# Mutations in a minibinder designed against a rosid glutathione transferase

Target, a glutathione transferase from rosids: MEETSLLSEDLYERAMACFWAKFGDDKVVTSIFQGFFLKEGKRKRKAMVEAMKHLQFLEDKLKGKRLFGGERIGFVDLALGWLANFISIFEEVVGLKIVDEDKFPLLSEWMKEFSDSPIIKDNWPPQDKMIAKFHALYDATIAAAATSK

Starting minibinder: GFEEKFKKIMEEWLEDLIEILKKHMDPETKKEMDDPEEIGEDELEKYMDKALEKMNKKDRKKFIAKNLKAHQSLFDVLEEEMKKRAKKSDDD

Predicted starting complex, target first:
Amino acid sequence: MEETSLLSEDLYERAMACFWAKFGDDKVVTSIFQGFFLKEGKRKRKAMVEAMKHLQFLEDKLKGKRLFGGERIGFVDLALGWLANFISIFEEVVGLKIVDEDKFPLLSEWMKEFSDSPIIKDNWPPQDKMIAKFHALYDATIAAAATSK
Amino acid sequence: GFEEKFKKIMEEWLEDLIEILKKHMDPETKKEMDDPEEIGEDELEKYMDKALEKMNKKDRKKFIAKNLKAHQSLFDVLEEEMKKRAKKSDDD
Repeated sequence: MEETSLLSEDLYERAMACFWAKFGDDKVVTSIFQGFFLKEGKRKRKAMVEAMKHLQFLEDKLKGKRLFGGERIGFVDLALGWLANFISIFEEVVGLKIVDEDKFPLLSEWMKEFSDSPIIKDNWPPQDKMIAKFHALYDATIAAAATSK
Repeated sequence: GFEEKFKKIMEEWLEDLIEILKKHMDPETKKEMDDPEEIGEDELEKYMDKALEKMNKKDRKKFIAKNLKAHQSLFDVLEEEMKKRAKKSDDD
């Protein structure tokens, strides 16, 4: 009884460590967001370099696979599902392509495969609505920057 | 900032997965995960994938729904960050 309780707590810590090790580190979302949305400059370029390192790490993990779970959607696919959807939206909104099929052929294919799966497609909000919402926010950011100074 | 909110959302979702993993873990898997030797990330990932595969259809559907809700919450966090950036540009 007590043994099962200790395993449960240890599982939380181990799973958390495993997830962040697979993810690269807990700064990957920041690097990607800043690579898209910071104004041009040294910080944006540095963030893009870090984002590309994280994308390369994920590309390497997909070697020999269609999904991170292999033949079926697994834990890592679900944990990284935001990547498949949000990067596609960000690329459309900003007009900047970072998951280039030439540089990241496996990750590019994974994004399509994951997004097209019936489980995700039937339950995910329509991408057109997400693009429209985020595009309006991006335009407001650009407009605010243009009126400063 | 939003990085911490993103991490919290993902960790809360992971906690839900671990609860389901405990429910579907067979005795040999439980014994291996309790081993004092460090379990590599590939082994733990494999056990989590096996638990997902063994879920009945109802539990899997419920778990996927929680994952999609977590992703929507991540979108809300990024939306709020974009709103903050629009305000900060006005100060410049």

All structures and binding outcomes described here were computed, and none was measured.

## p.Asp35His + p.Asp92Leu

The predicted outcome of p.Asp35His + p.Asp92Leu was a complex about as stable as before, so the starting sequence remained the best design so far. The binder's Asp35 and Asp92, both in loops, had only grazed target Arg14 and Lys39, respectively. Neither replacement found a lasting partner, suggesting that little was at stake at these peripheral sites.

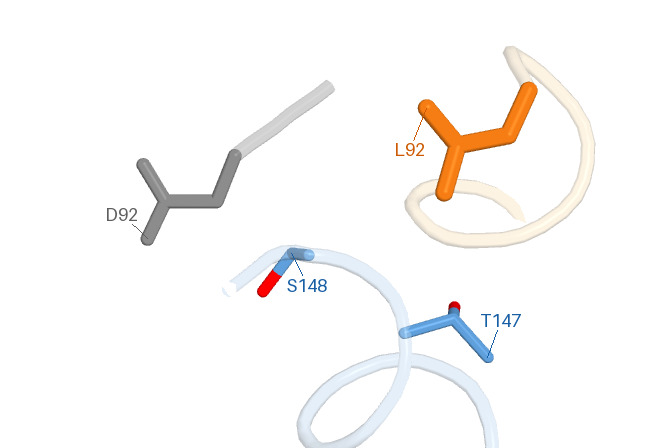
The p.Asp92Leu site near target Thr147 and Ser148, with the old binder laid onto the new pose; in close-ups, the old side chain is gray, the new one orange and target residues blue. Each close-up shows one of several predicted models, with close polar atoms joined by dashes; only those that persist from model to model count as bonds in the text.

## p.Lys7Arg + p.Leu44Phe

With p.Lys7Arg + p.Leu44Phe, the modelled association seemed to hold, and neither mutation was kept. In binder helix 1, arginine reproduced the lysine's packing against target Trp20 and its salt bridge to Asp26. In helix 3, Phe44 still met target Ala15 and Cys18 but exchanged Arg14 for Phe75. The larger ring apparently redistributed the packing without improving it.

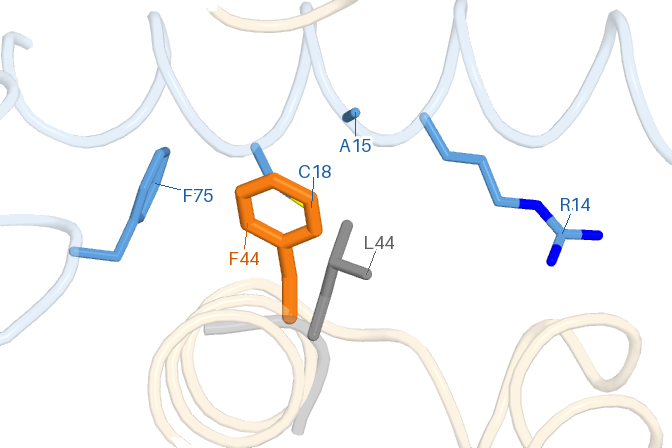
The p.Leu44Phe site with target Arg14, Ala15, Cys18 and Phe75.

## p.Lys30Glu

With p.Lys30Glu present, the binder's hold was expected to stay much the same, and the mutant was set aside. Lys30, in binder helix 2, had no stable contact with the target, and glutamate merely brushed target Leu7. The charge reversal probably mattered little because it lay at the margin of the interface.

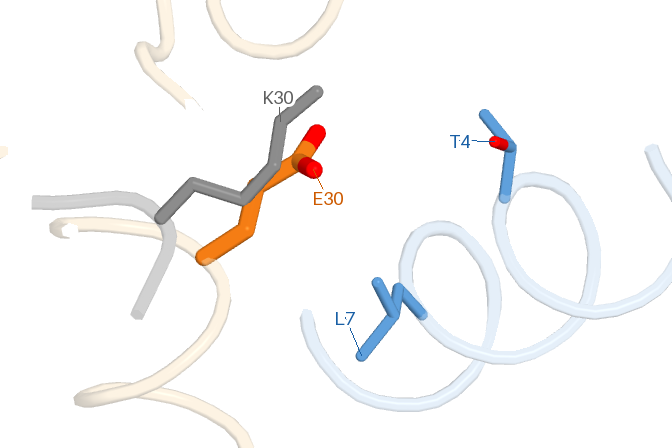
The p.Lys30Glu site with target Thr4 and Leu7.

## p.Glu41Pro

For the binder in complex with the target, p.Glu41Pro was predicted to be affinity-neutral and was not adopted. Glu41 of binder helix 3 had rested against target Cys18; proline preserved that contact and also reached Ala21. Although proline often disrupts helices, it appeared to be tolerated here, and the acidic group seemed dispensable.

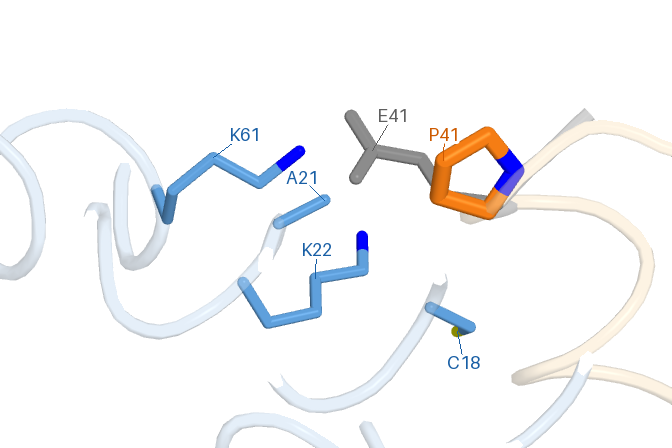
The p.Glu41Pro site with target Cys18, Ala21, Lys22 and Lys61.

## p.Lys7Arg + p.Glu41Met

The computed outcome of p.Lys7Arg + p.Glu41Met was an essentially unchanged complex, and the starting design stood. Binder Arg7 again maintained the contacts with target Trp20 and Asp26. Met41 added target Ala17 to the existing Cys18 contact, while binder Glu45 stopped packing against target Lys22. As with proline, extra nonpolar contact at position 41 brought no evident benefit.

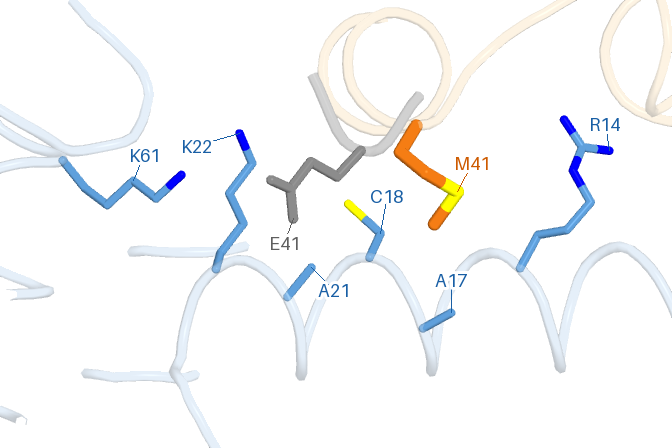
The p.Glu41Met site with target Arg14, Ala17, Cys18, Ala21, Lys22 and Lys61.

## p.Glu11Tyr + p.Asp92Ala

With p.Glu11Tyr + p.Asp92Ala, the predicted association seemed steady, and the pair was not retained. In binder helix 1, Tyr11 kept the glutamate's packing against target Met16 but lost its hydrogen bond to Trp20. Ala92 gave up the faint contact with target Lys39. The hydrogen bond therefore appeared inessential, at least in this combination.

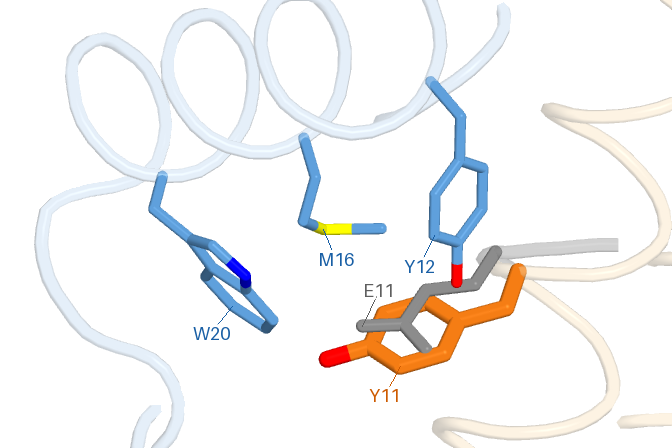
The p.Glu11Tyr site with target Tyr12, Met16 and Trp20.

## p.Glu79Asn + p.Met82Lys

With p.Glu79Asn + p.Met82Lys present, the binder's hold was predicted to loosen greatly, and the mutant was discarded. It could not be placed reliably on the target, so its contacts were unknown. In binder helix 4, Glu79 had formed a salt bridge with target Lys133 and leaned on Leu137, while Met82 had lain among target Phe33, Phe37, Phe134, Leu137 and Tyr138. Burying a lysine in that hydrophobic cluster would be costly, and neutral asparagine cannot form a salt bridge. Either mutation, or both, could have been responsible.

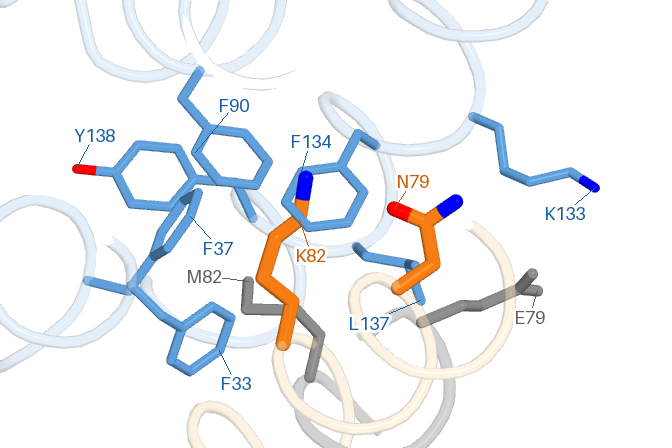
The p.Glu79Asn + p.Met82Lys mutant laid onto the earlier design's pose, with target Phe33, Phe37, Phe90, Lys133, Phe134, Leu137 and Tyr138.

## p.Ala86Met

In the modelled complex, p.Ala86Met was an affinity-neutral change, and it was not carried forward. Ala86, late in binder helix 4, had touched target Ala140, and the longer methionine extended to Leu137 as well. Some packing by binder helix 3 was lost, including that of Leu52 against target Phe75, which may have offset any local gain.

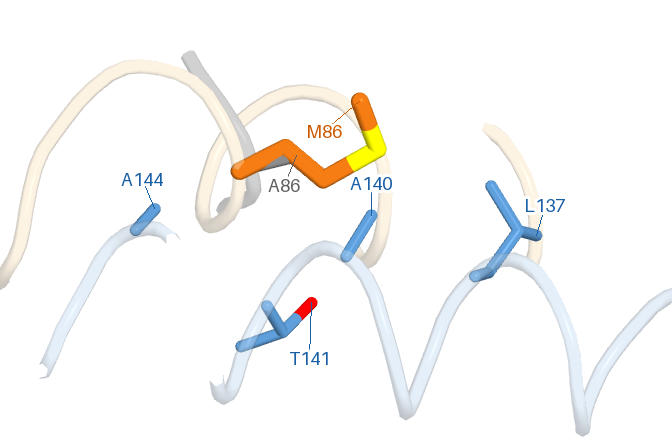
The p.Ala86Met site with target Leu137, Ala140, Thr141 and Ala144.

## p.Met33Asp

The predicted outcome of p.Met33Asp was a greatly destabilized complex, so methionine stayed. Met33, in binder helix 2, had packed against target Leu11, with its backbone hydrogen-bonded to Arg14. Aspartate made no persistent contact, and the binder shifted: its Ile18 lost target Leu11 and Ala15, and its Leu44 lost Arg14. A short, charged side chain evidently could not replace the hydrophobic anchor that seemed to seat this part of the binder.

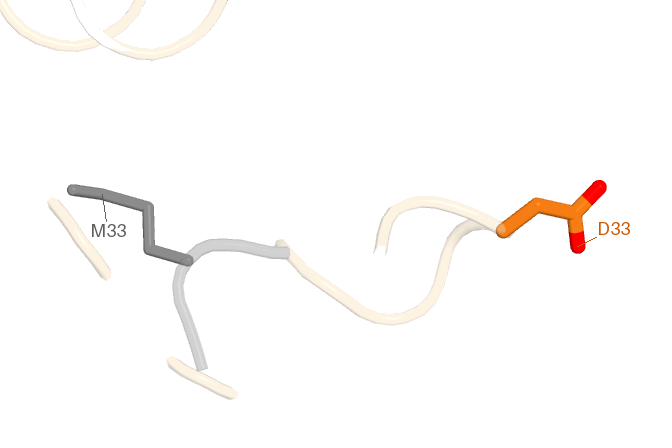
The p.Met33Asp site, with the old binder laid onto the new pose and no target residue near enough to be drawn.

## p.Ser89Phe

With p.Ser89Phe, the computed association seemed neither stronger nor weaker, and serine was retained. Near the end of binder helix 4, Ser89 had skimmed target Ala144, Ala145 and Ser148. Phenylalanine packed against both alanines and target Lys39, while binder Glu45 and Met48 lost some packing elsewhere. A large ring thus appeared to fit at this edge without a net advantage.

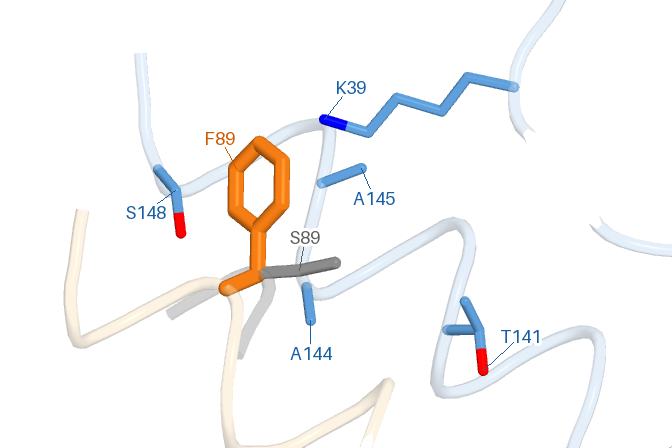
The p.Ser89Phe site with target Lys39, Thr141, Ala144, Ala145 and Ser148.

## p.Lys7Glu

With p.Lys7Glu present, the binder was expected to hold about as firmly as before, and the mutation was not kept. Binder Glu7 still packed against target Trp20, but the salt bridge to Asp26 gave way to two negative charges in close proximity. Since lysine, arginine and glutamate all fared alike, that bridge probably contributed little.

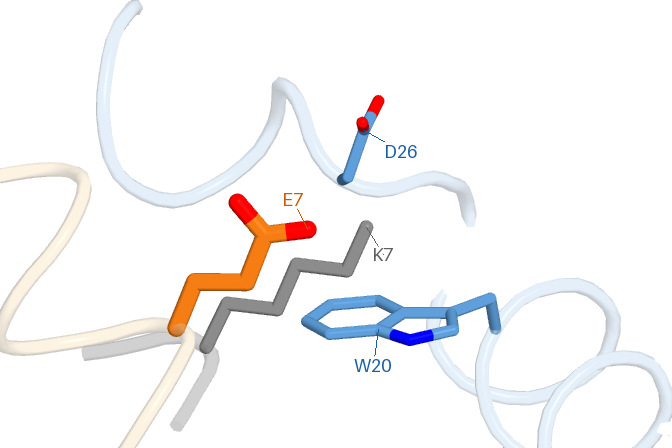
The p.Lys7Glu site with target Trp20 and Asp26.

## p.Lys30Val

For the bound minibinder, p.Lys30Val was predicted to be affinity-neutral, leaving the starting sequence as the best design so far. Like lysine, valine did not engage the target consistently. Binder Met10 and Glu11 gained packing against target Trp20, without evident benefit. Position 30 seemed indifferent to whether its side chain was basic, acidic or nonpolar.

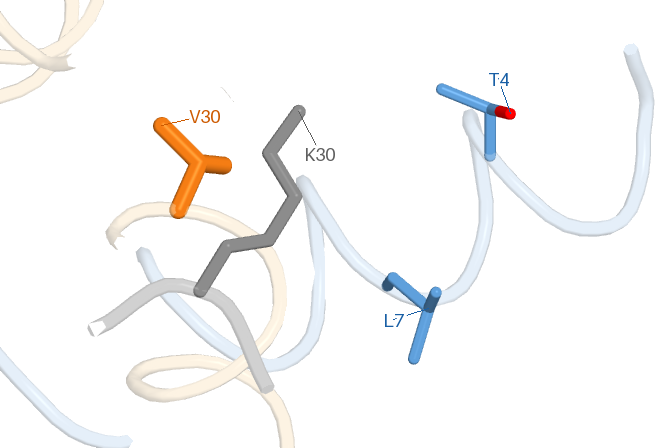
The p.Lys30Val site with target Thr4 and Leu7.

## p.Phe6Leu + p.Glu79Asp

The computed outcome of p.Phe6Leu + p.Glu79Asp was a severely destabilized complex, and both mutations were dropped. No dependable binding arrangement emerged. Phe6, in binder helix 1, had packed against target Val29 and Trp82, a space that the smaller leucine might fill poorly. Asp79 retained the charge of glutamate but might have been too short to reach target Lys133. Both mutants altered at position 79 fared badly, yet each carried another mutation, so the role of Glu79 remained unresolved.

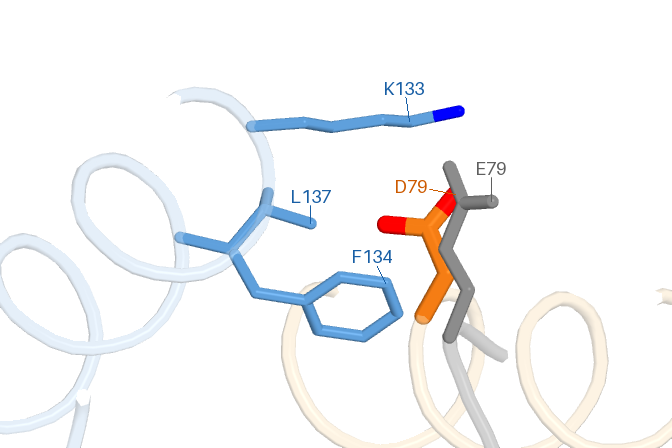
The p.Glu79Asp site with target Lys133, Phe134 and Leu137.

## p.Phe63Leu

With p.Phe63Leu, the predicted association seemed to improve, and this mutant became the best design so far. In binder helix 4, both phenylalanine and leucine packed against target Leu78, so the local contact did not explain the gain. Elsewhere, binder Leu17 reached target Leu78 and binder Phe6 reached target Phe86, while binder Met10 lost Ala79 and Met48 lost Ala15 on the target. The smaller side chain may have let the helices settle more favorably.

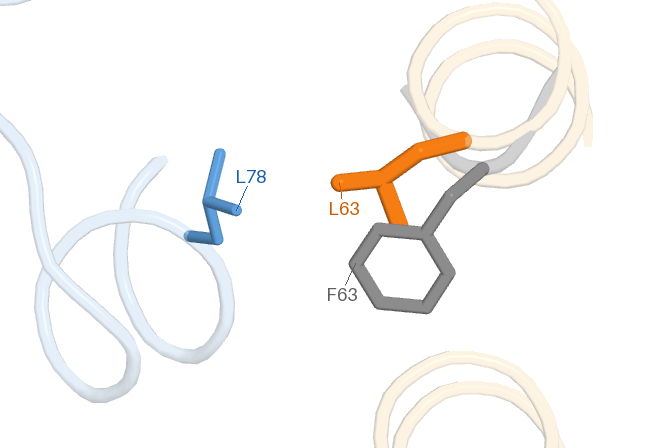
The p.Phe63Leu site with target Leu78.

## p.Leu68Ala + p.Asp92Glu

With p.Leu68Ala + p.Asp92Glu added to p.Phe63Leu, the binder's hold was predicted to tighten, and this became the best design so far. Leu68, in binder helix 4, had contacted target Asn123, Trp124 and Pro125; alanine touched only Asn123. Binder Glu92 had no regular partner. Nearby in helix 4, Asn67 gained packing against target Leu78, and His71 gained a hydrogen bond to that residue's backbone. Less bulk at position 68 may have let the helix sit closer. Position 92 seemed the less likely source of the gain, but the mutations were not tested separately.

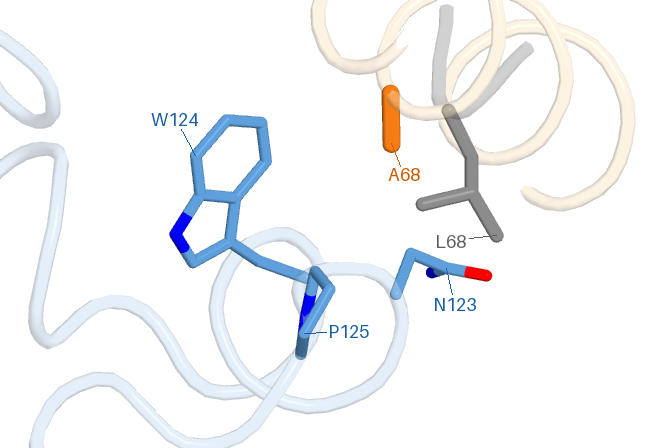
The p.Leu68Ala site with target Asn123, Trp124 and Pro125.

## p.Leu74Asn

For the binder in complex with the target, p.Leu74Asn was predicted to reduce affinity relative to the best design so far, and it was rejected. Leu74, in binder helix 4, had packed against target Trp82 and Phe86. Asparagine only grazed Trp82, and binder His71 lost its hydrogen bond to the backbone of that tryptophan. A polar amide was probably a poor partner for these aromatic rings.

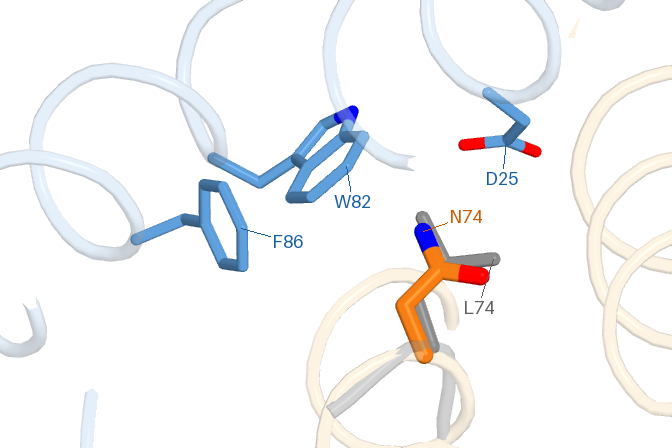
The p.Leu74Asn site with target Asp25, Trp82 and Phe86.

## The final design and the target's preferences

The best design overall carried p.Phe63Leu + p.Leu68Ala + p.Asp92Glu. It had a confidently modelled interface and was predicted to bind far better than the starting design.

Final sequence: GFEEKFKKIMEEWLEDLIEILKKHMDPETKKEMDDPEEIGEDELEKYMDKALEKMNKKDRKKLIAKNAKAHQSLFDVLEEEMKKRAKKSDDE

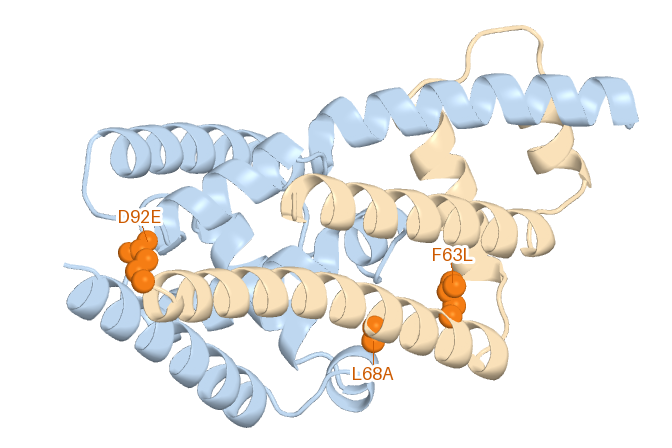
The whole final complex, with the target in pale blue, the binder in pale orange and side chains that differ from the start as orange spheres.

The predictions favored hydrophobic side chains against the target's aromatic surface. In the final model, binder Phe6 and Leu74 covered target Trp82 and Phe86, and binder Met82 lay among target Phe33, Phe37, Phe134, Leu137 and Tyr138. Binder Met33 now rested on target Tyr12. The binder's Leu14, Leu17, Ile18 and Met48 gathered around target Phe75, and its own Phe75 and Leu78 met target Phe86, although none of these was mutated. Polar support came from binder Glu79, paired with target Lys133, and from Asn67 and His71, hydrogen-bonded to the target backbone.

The predictions also favored modest bulk in helix 4: leucine at binder position 63 and, less certainly, alanine at 68. They argued against aspartate at 33 and asparagine at 74, and, on the evidence of double mutants only, for preserving Phe6, Glu79 and Met82. The substitutions tried at binder positions 7, 11, 30, 35, 41, 44, 86 and 89 made little predicted difference. Overall, the models favored a well-seated hydrophobic face, with its anchors kept nonpolar, over additional contacts at the rim.